# Substitutions in a helical minibinder against a lactococcin 972 family bacteriocin

This site posed a problem of mixed chemistry. Its strands presented charged side chains among aromatic rings, while an adjoining loop exposed tryptophan, leucine and valine. A binder had to cover the nonpolar groups while leaving the charges beside them either paired or solvated.

The target was a lactococcin 972 family bacteriocin from an unclassified Paenibacillus, possibly a single domain of it, and the binder was a helical protein of 75 residues. All structures were modeled, and the effects on binding were estimated from them without experimental testing.

Target sequence: MRITKKVIKALAITAILGSIASSAYAANPFGVGGGWVEGEGYFTNASPDRGITARTVKLYPDSHEGYSEYSTTDSKLKRAVAKTVWPGMKHYSRAQLEWLWVREDSGRQWDVGRTEAKTNYGSFDLISKTYWGTEE

Starting binder: QNEHLTPAERAIELRTELVRKVPPADIARLMSLLRQGRVAEAEAYMRSAPSIRDFPEPVRRGMMKQLLRRVRREQ

The predicted pose of the binder on its target:
């Protein structure tokens, strides 16, 4: 067995460049959101047929990337990383490590344009999850 | 702090609050059954165990999924 992280990232990047997958994420009626679950893929509640905002910004981000980042000093430790690019839109990224319950949580990292969220390191056995959204 | 959560985030918080209270012995028993391939017995245990039986069905299903995921990774 060889390097495993790059195969997962390549698949995630391809999914980001394509259209957002099914809207399985339970949505706030005023906000849009989505995420990624390690081993399951990307999801979003963004609907192409929702109304236009009062501004000329898109109703969904240009990209959202979720991945596991392994420790360079201990290969049994990792963190979840979320990165979202959404020009002109205030939004958050959030990252979590979970097994049975959430073990590490970045909280919501808010900004306009670009956001990044990282958990603390935890066991490599945990499931990495990421989220993005707005509060509208 | 949980000052403002979406419905999906609230569901995650609920699952976290419920499952954290499950005694370690119940988790160990479920893992033991699943490592032996006794999935139906693990499902029955989740429906009867006092610490778990009253969980909403989606929470029990999510628990089983994560327990099985770990067993599969152990091979």

The starting binder met the target mainly through helices 1 and 4, with some help from helix 2. Each mutant was made from the incumbent, the best design up to that point, and compared with it.

## R15Q

Binder R15, in helix 1, formed a salt bridge with target E98 but lay near the like charge of target K129. Replacing it with glutamine left predicted binding about the same, and the starting design remained the incumbent. The binder shifted, with Q15 only grazing target E98 and L100. Removing an attraction and a repulsion together may have balanced out.

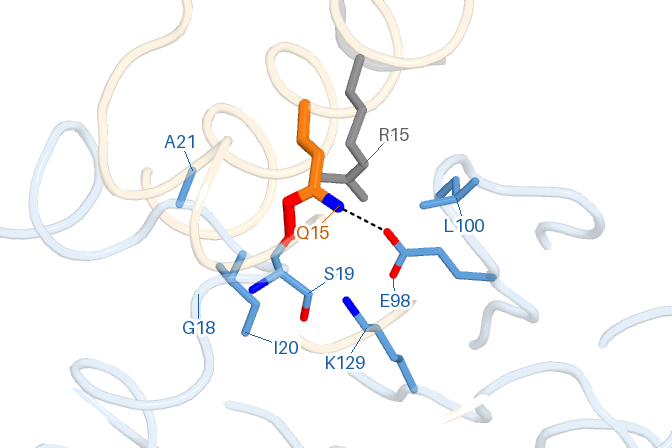
R15Q near target E98, L100 and K129, with the old side chain gray, the new one orange and target residues blue. Here and below, any dashes link polar atoms that lie close in one sampled model; only those that persist from model to model count as bonds in the text.

## A11E

A11, also in binder helix 1, had no stable contact with the target. Glutamate here was predicted to strengthen binding greatly, and this mutant became the incumbent.

E11 found no lasting partner either, but the binder settled differently. Its P7, A8 and I12 gained packing against target F30, Y131 and E98, respectively, while I12 left target Y131 and binder H4 left target E135. The benefit was presumably indirect, and the contacts did not reveal how glutamate produced it.

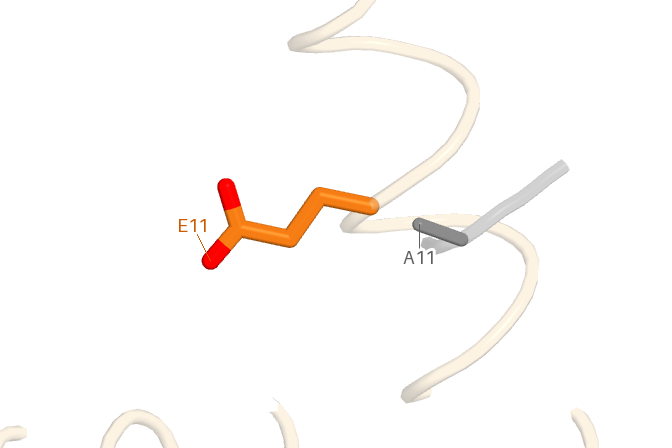
A11E, with no target residue close enough to be drawn.

## L67I

In helix 4, binder L67 rested against target W99 and L100. Its isomer, isoleucine, was predicted to weaken binding, so leucine stayed. I67 kept target L100 but lost W99, and in the altered pose binder A8 lost its packing with target F43. Branching closer to the backbone probably gave a poorer fit to the loop, despite similar hydrophobicity.

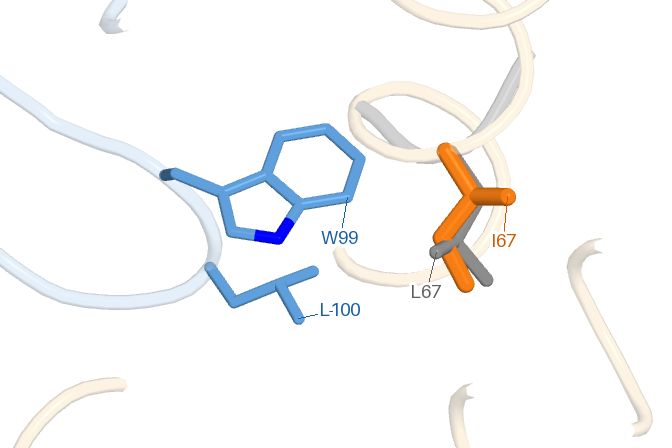
L67I with target W99 and L100, the old binder overlaid on the new pose.

## Q66E

Binder Q66, in helix 4, hydrogen-bonded to target E98 and the L100 backbone, made a backbone hydrogen bond to target W99, and packed against target W99, L100 and I127. The glutamate mutant was predicted to weaken binding sharply and was discarded.

E66 gained a salt bridge to target K129 as the binder moved, but it placed a negative charge near target E98 and lost the hydrogen bonds to that residue and the L100 backbone. The likely cause was the exchange of an amide, which can donate hydrogen bonds, for a carboxylate, which cannot.

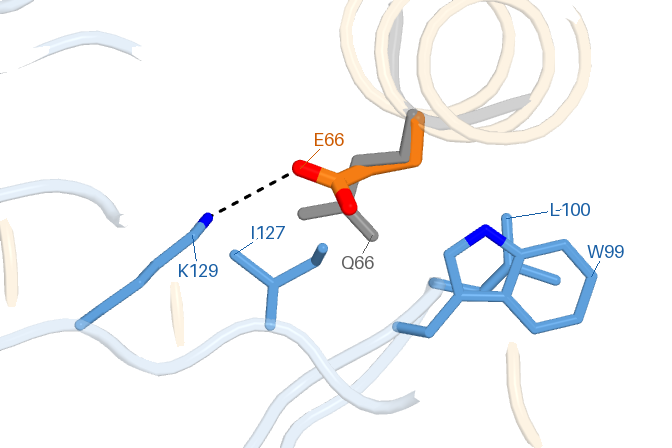
Q66E among target W99, L100, I127 and K129, the old binder overlaid on the new pose.

## E9D

From helix 1, binder E9 formed salt bridges with target R94 and R108, hydrogen-bonded to target Y92, and lay against that ring and target Y131. Shortening it to aspartate was predicted to weaken binding, and E9 was retained. In a shifted pose, D9 preserved the salt bridges but lost the tyrosine contacts, suggesting that reach mattered as well as charge.

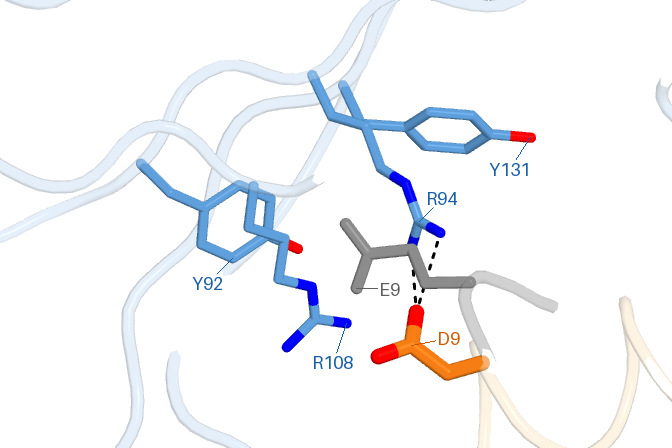
E9D beside target Y92, R94, R108 and Y131.

## T16I

Binder T16, in helix 1, packed against target W101 and hydrogen-bonded to the backbone of target V102. Isoleucine was predicted to weaken binding severely and was not kept. The mutant could not be placed reliably on the target. Both side chains are β-branched, so the missing hydroxyl or the added bulk was the more plausible cause.

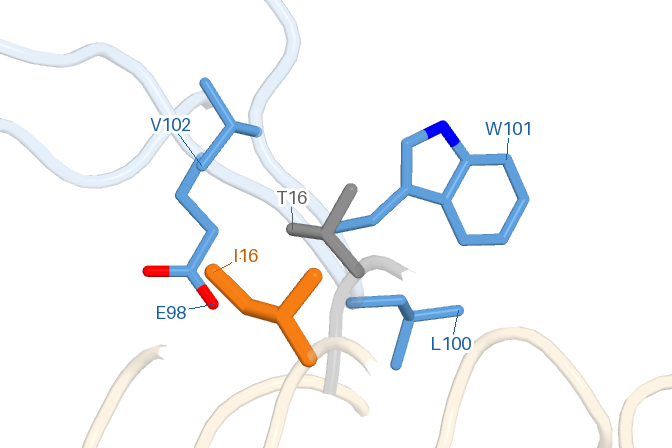
T16I with target E98, L100, W101 and V102.

## L5E

L5, in the binder loop before helix 1, only brushed target F30, G31 and R108. With glutamate there, binding was predicted to weaken greatly, and the incumbent stood. E5 had no steady partner, and the repositioned binder lost the backbone hydrogen bond from H4 to target R108, along with the packing of P7 and A8 against target F30 and F43. Leucine may have helped position this whole segment.

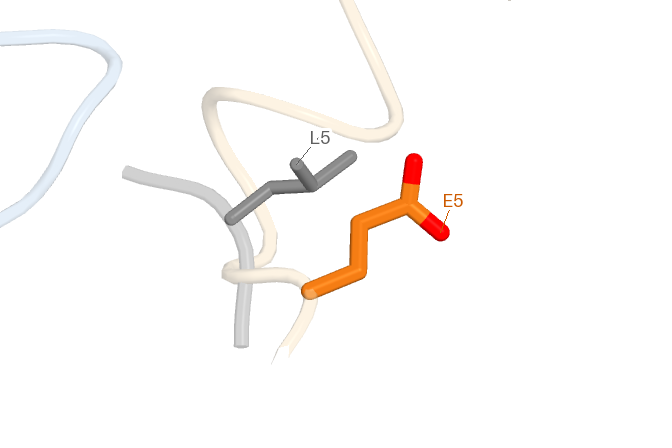
L5E, the old binder overlaid on the new pose, with no target residue near enough to be drawn.

## M63R

Binder M63, in helix 4, made only glancing contact with target L100. Arginine was predicted to weaken binding substantially and was dropped. No dependable bound arrangement emerged. So slight an interface contact did not explain the result, although methionine might have supported the binder's own packing.

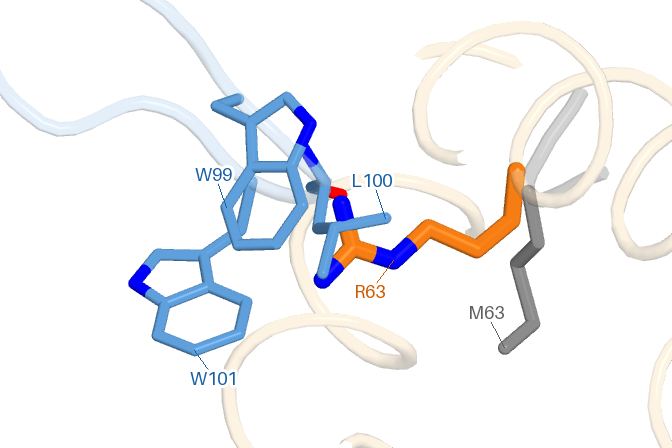
M63R near target W99, L100 and W101, the mutant overlaid on the earlier pose.

## R70M

Binder R70, in helix 4, lay against target W99 and engaged target D125 through a salt bridge and a hydrogen bond to its backbone. The change to methionine was predicted to weaken binding and was not carried forward. M70 packed against target W99 and L100 but left D125, and the binder's movement cost helix 1 contacts with target F43, Y92 and Y131. The added nonpolar contact apparently did not repay these losses.

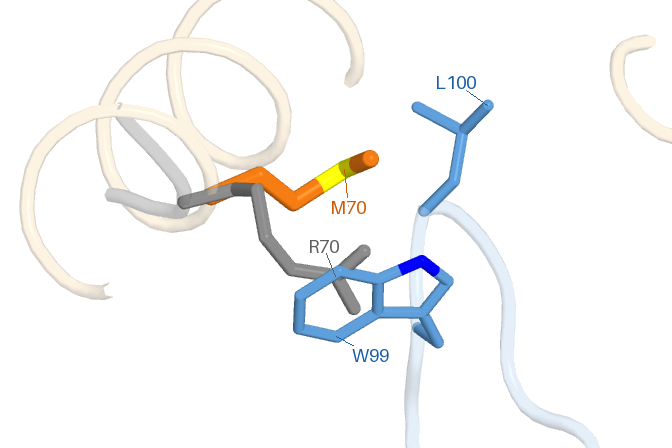
R70M with target W99 and L100, the old binder overlaid on the new pose.

## Q66F

Phenylalanine replaced binder Q66, which hydrogen-bonded to target E98, W99 and L100 and touched target I127. This substitution was predicted to weaken binding drastically, and glutamine remained. The model gave no trustworthy pose. As with glutamate, the side chain could no longer donate hydrogen bonds, and the ring may also have crowded the loop.

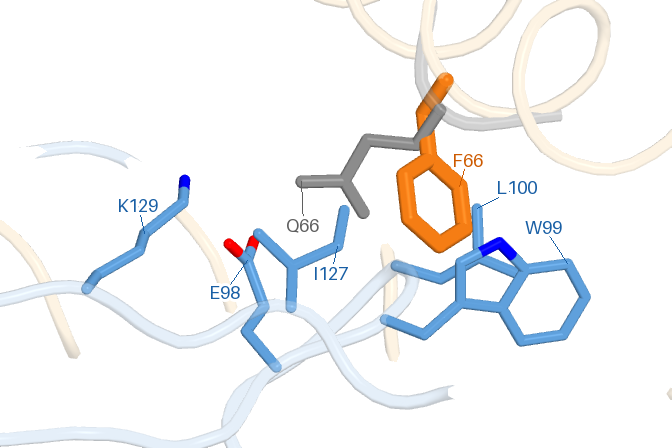
Q66F among target E98, W99, L100, I127 and K129, the mutant overlaid on the earlier pose.

## M63I

Isoleucine took the place of binder M63, at the margin of target L100. Binding was predicted to weaken markedly, leaving the incumbent unchanged. As with arginine, the bound pose was uncertain. Since charged and nonpolar replacements fared alike, methionine's shape or flexibility may have mattered more than hydrophobicity alone.

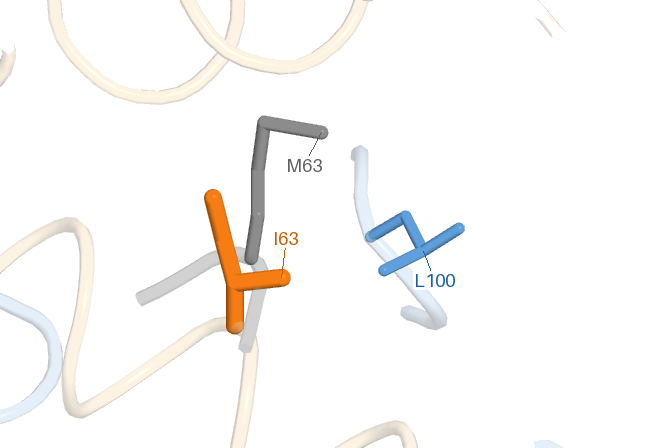
M63I beside target L100.

## E9P

Binder E9, the partner of target Y92, R94, R108 and Y131, was changed to proline. The substitution was predicted to weaken binding greatly and was set aside. No convincing complex was obtained. Proline removed the carboxylate that aspartate had preserved and may also have disturbed helix 1.

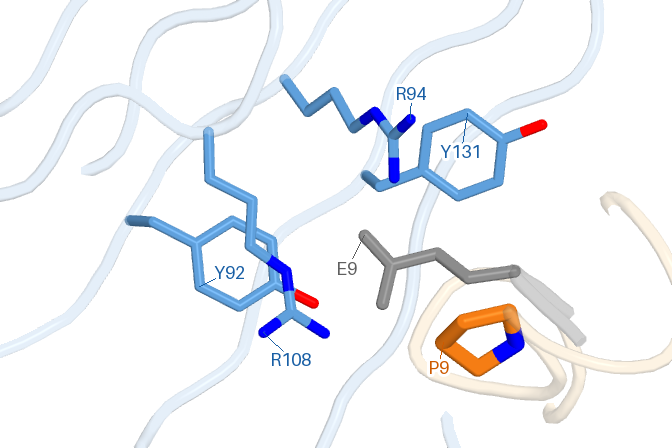
E9P with target Y92, R94, R108 and Y131, the mutant overlaid on the earlier pose.

## D54N

D54 sat in a binder loop without any persistent target contact. Its neutral counterpart, asparagine, was predicted to strengthen binding, making A11E+D54N the incumbent.

N54 likewise stayed out of steady contact. Elsewhere, binder R15 gained a hydrogen bond to the backbone of target L100, and binder V19 gained packing against target W101. A change in overall charge or loop conformation could have contributed, but the contacts offered no direct explanation.

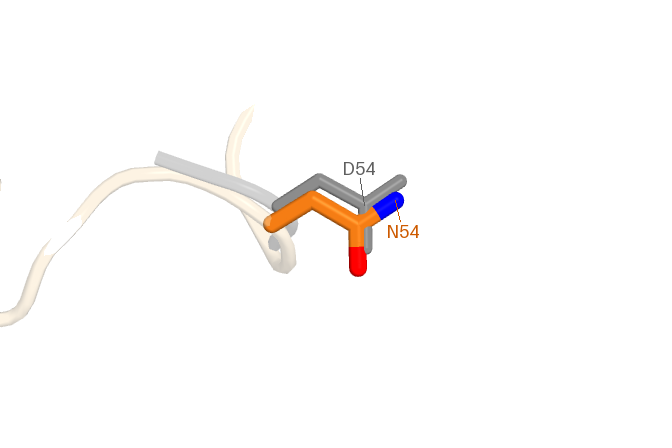
D54N, with no target residue within drawing distance.

## I12A

In helix 1, binder I12 packed against target E98 and V102. Trimming it to alanine was predicted to strengthen binding, and A11E+I12A+D54N took over as the incumbent.

A12 only skimmed target Q96, E98, V102, K129 and Y131. Binder V19 gained packing against target L100, while binder R15 lost its packing and hydrogen bond there. A smaller side chain may have let the helix seat more comfortably, or left the charges of target E98 and K129 better solvated.

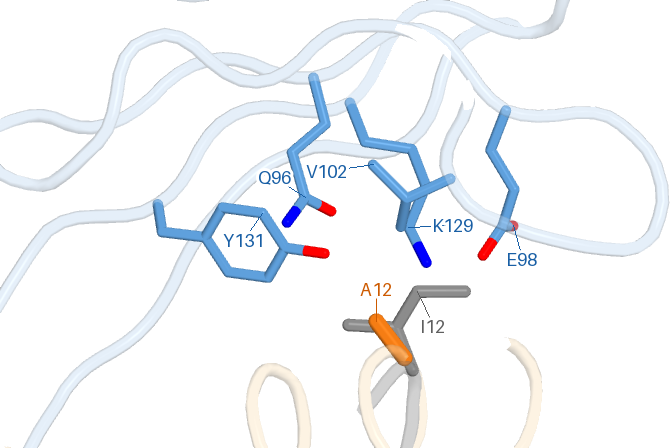
I12A among target Q96, E98, V102, K129 and Y131.

## E9R

In the new incumbent, binder E9 still paired with target R94 and R108 and contacted target Y92 and Y131. Reversing its charge with arginine was predicted to weaken binding severely, so glutamate stayed. R9 made no stable contact, and the displaced binder lost interactions at H4, P7 and A8. Repulsion from the target arginines was the likely cause.

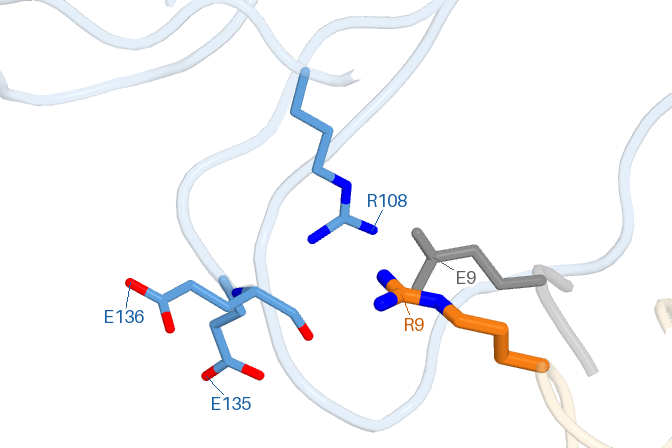
E9R near target R108, E135 and E136, the old binder overlaid on the new pose.

## A8I

Binder A8, in helix 1, nestled against target F43 and Y131. The larger isoleucine was predicted to weaken binding greatly and was not adopted. I8 touched the same rings, and binder E13 even gained a salt bridge to target R94. These contacts did not explain the loss, though crowding or isoleucine's lower helix propensity might have.

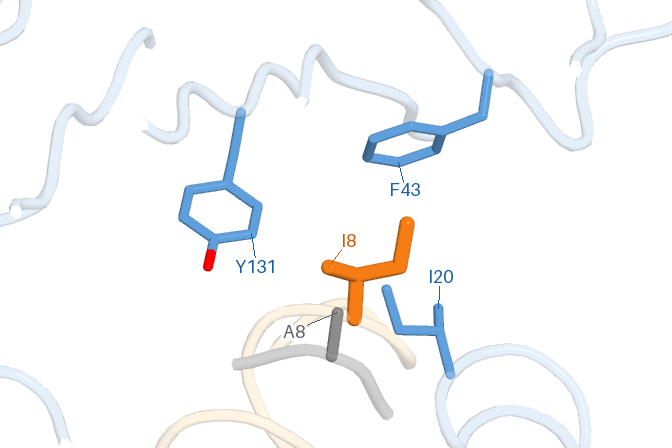
A8I with target I20, F43 and Y131.

## T6F

T6, in the binder's N-terminal loop, lightly touched target F30, G31, G33, Y92 and R108. Phenylalanine was predicted to weaken binding, and threonine was kept. F6 lay against target G33, G34, F43 and N45, but binder P7 lost target N45 and binder H4 lost its backbone hydrogen bond to target R108. The ring seemed to gain its contacts at its neighbors' expense.

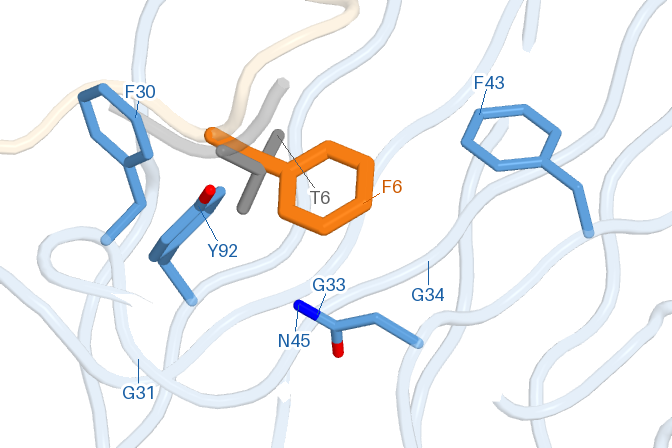
T6F beside target F30, G31, G33, G34, F43, N45 and Y92.

## R70M in the A11E+I12A+D54N background

Binder R70, still against target W99 and bonded to target D125, was again replaced by methionine. Here too the substitution was predicted to weaken binding, and arginine remained. M70 retained only the packing against target W99. With no contacts lost elsewhere, this mutant pointed more clearly to the value of the polar links to target D125.

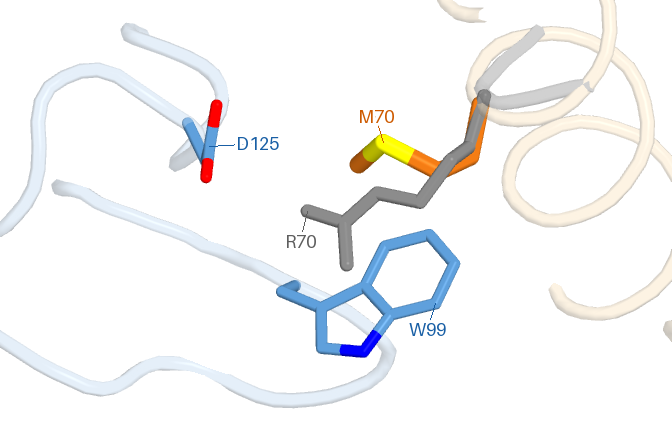
R70M with target W99 and D125, the old binder overlaid on the new pose.

## L67W

Binder L67, which contacted target W99 and L100, was enlarged to tryptophan. Binding was predicted to weaken sharply, and the incumbent held. W67 kept those partners, but neighboring Q66 lost its backbone hydrogen bond to target W99 and its packing against target L100, and binder V19 lost target W101. Together with L67I, this suggested that leucine's shape filled the space without disturbing adjacent interactions.

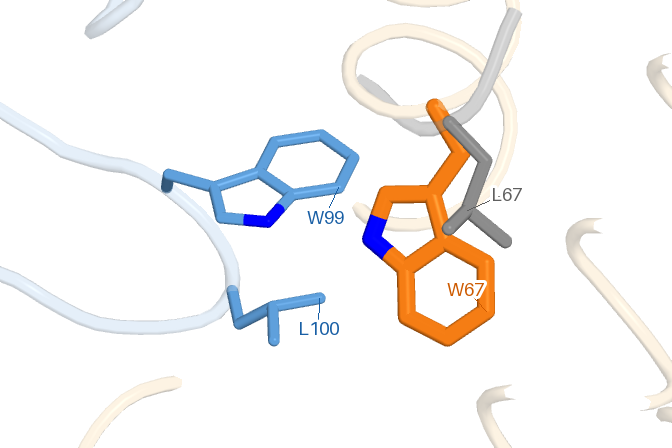
L67W beside target W99 and L100, the old binder overlaid on the new pose.

## A11E+I12A+D54N

The best design overall carried A11E+I12A+D54N, a combination predicted to strengthen binding greatly over the start. Its interface was modeled with confidence, although none of the new side chains made a firm target contact.

Final binder: QNEHLTPAEREAELRTELVRKVPPADIARLMSLLRQGRVAEAEAYMRSAPSIRNFPEPVRRGMMKQLLRRVRREQ

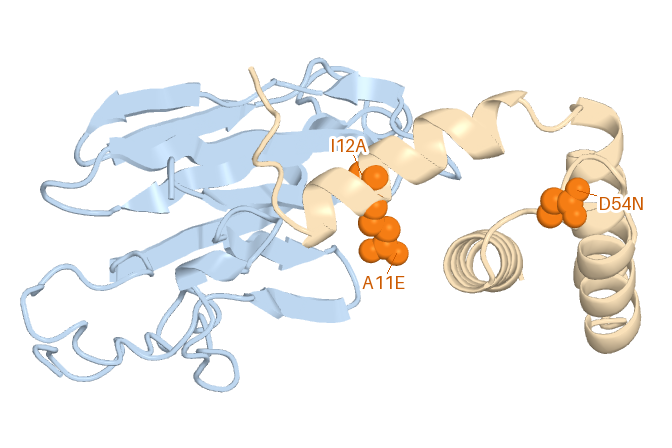
The whole final complex, with the target pale blue, the binder pale orange and the side chains of A11E+I12A+D54N as orange spheres.

## What the predictions favored

On binder helix 1, the predictions favored glutamate at position 9, long enough to reach target Y92 and Y131 while pairing with target R94 and R108. Alanine was preferred to isoleucine at binder positions 8 and 12, and threonine at 16 supplied a hydroxyl near the target V102 backbone. Binder V19, R20 and I27 helped cover target L100 and W101 but were never varied.

On helix 4, they favored glutamine at 66 for hydrogen bonding to target E98 and the adjoining loop, leucine at 67 against target W99 and L100, and arginine at 70 to span target W99 and D125. Binder K65 and R69, also unvaried, paired with target E40 and E38. Outside the main contacts, binder L5, T6, E11, N54 and M63 were preferred, so sparse contact did not mark a position as free to change.

The changes to avoid, by these predictions, were shortening, removing or reversing the acid at binder position 9, placing charge at 5, 63 or 66, and trading the polar groups at 16, 66 or 70 for nonpolar ones. Added bulk at 6, 8 or 67 and β-branching at 63 or 67 were also disfavored. Despite its exposed hydrophobic residues, the modeled site was best served by closely fitting side chains and well-matched polar partners.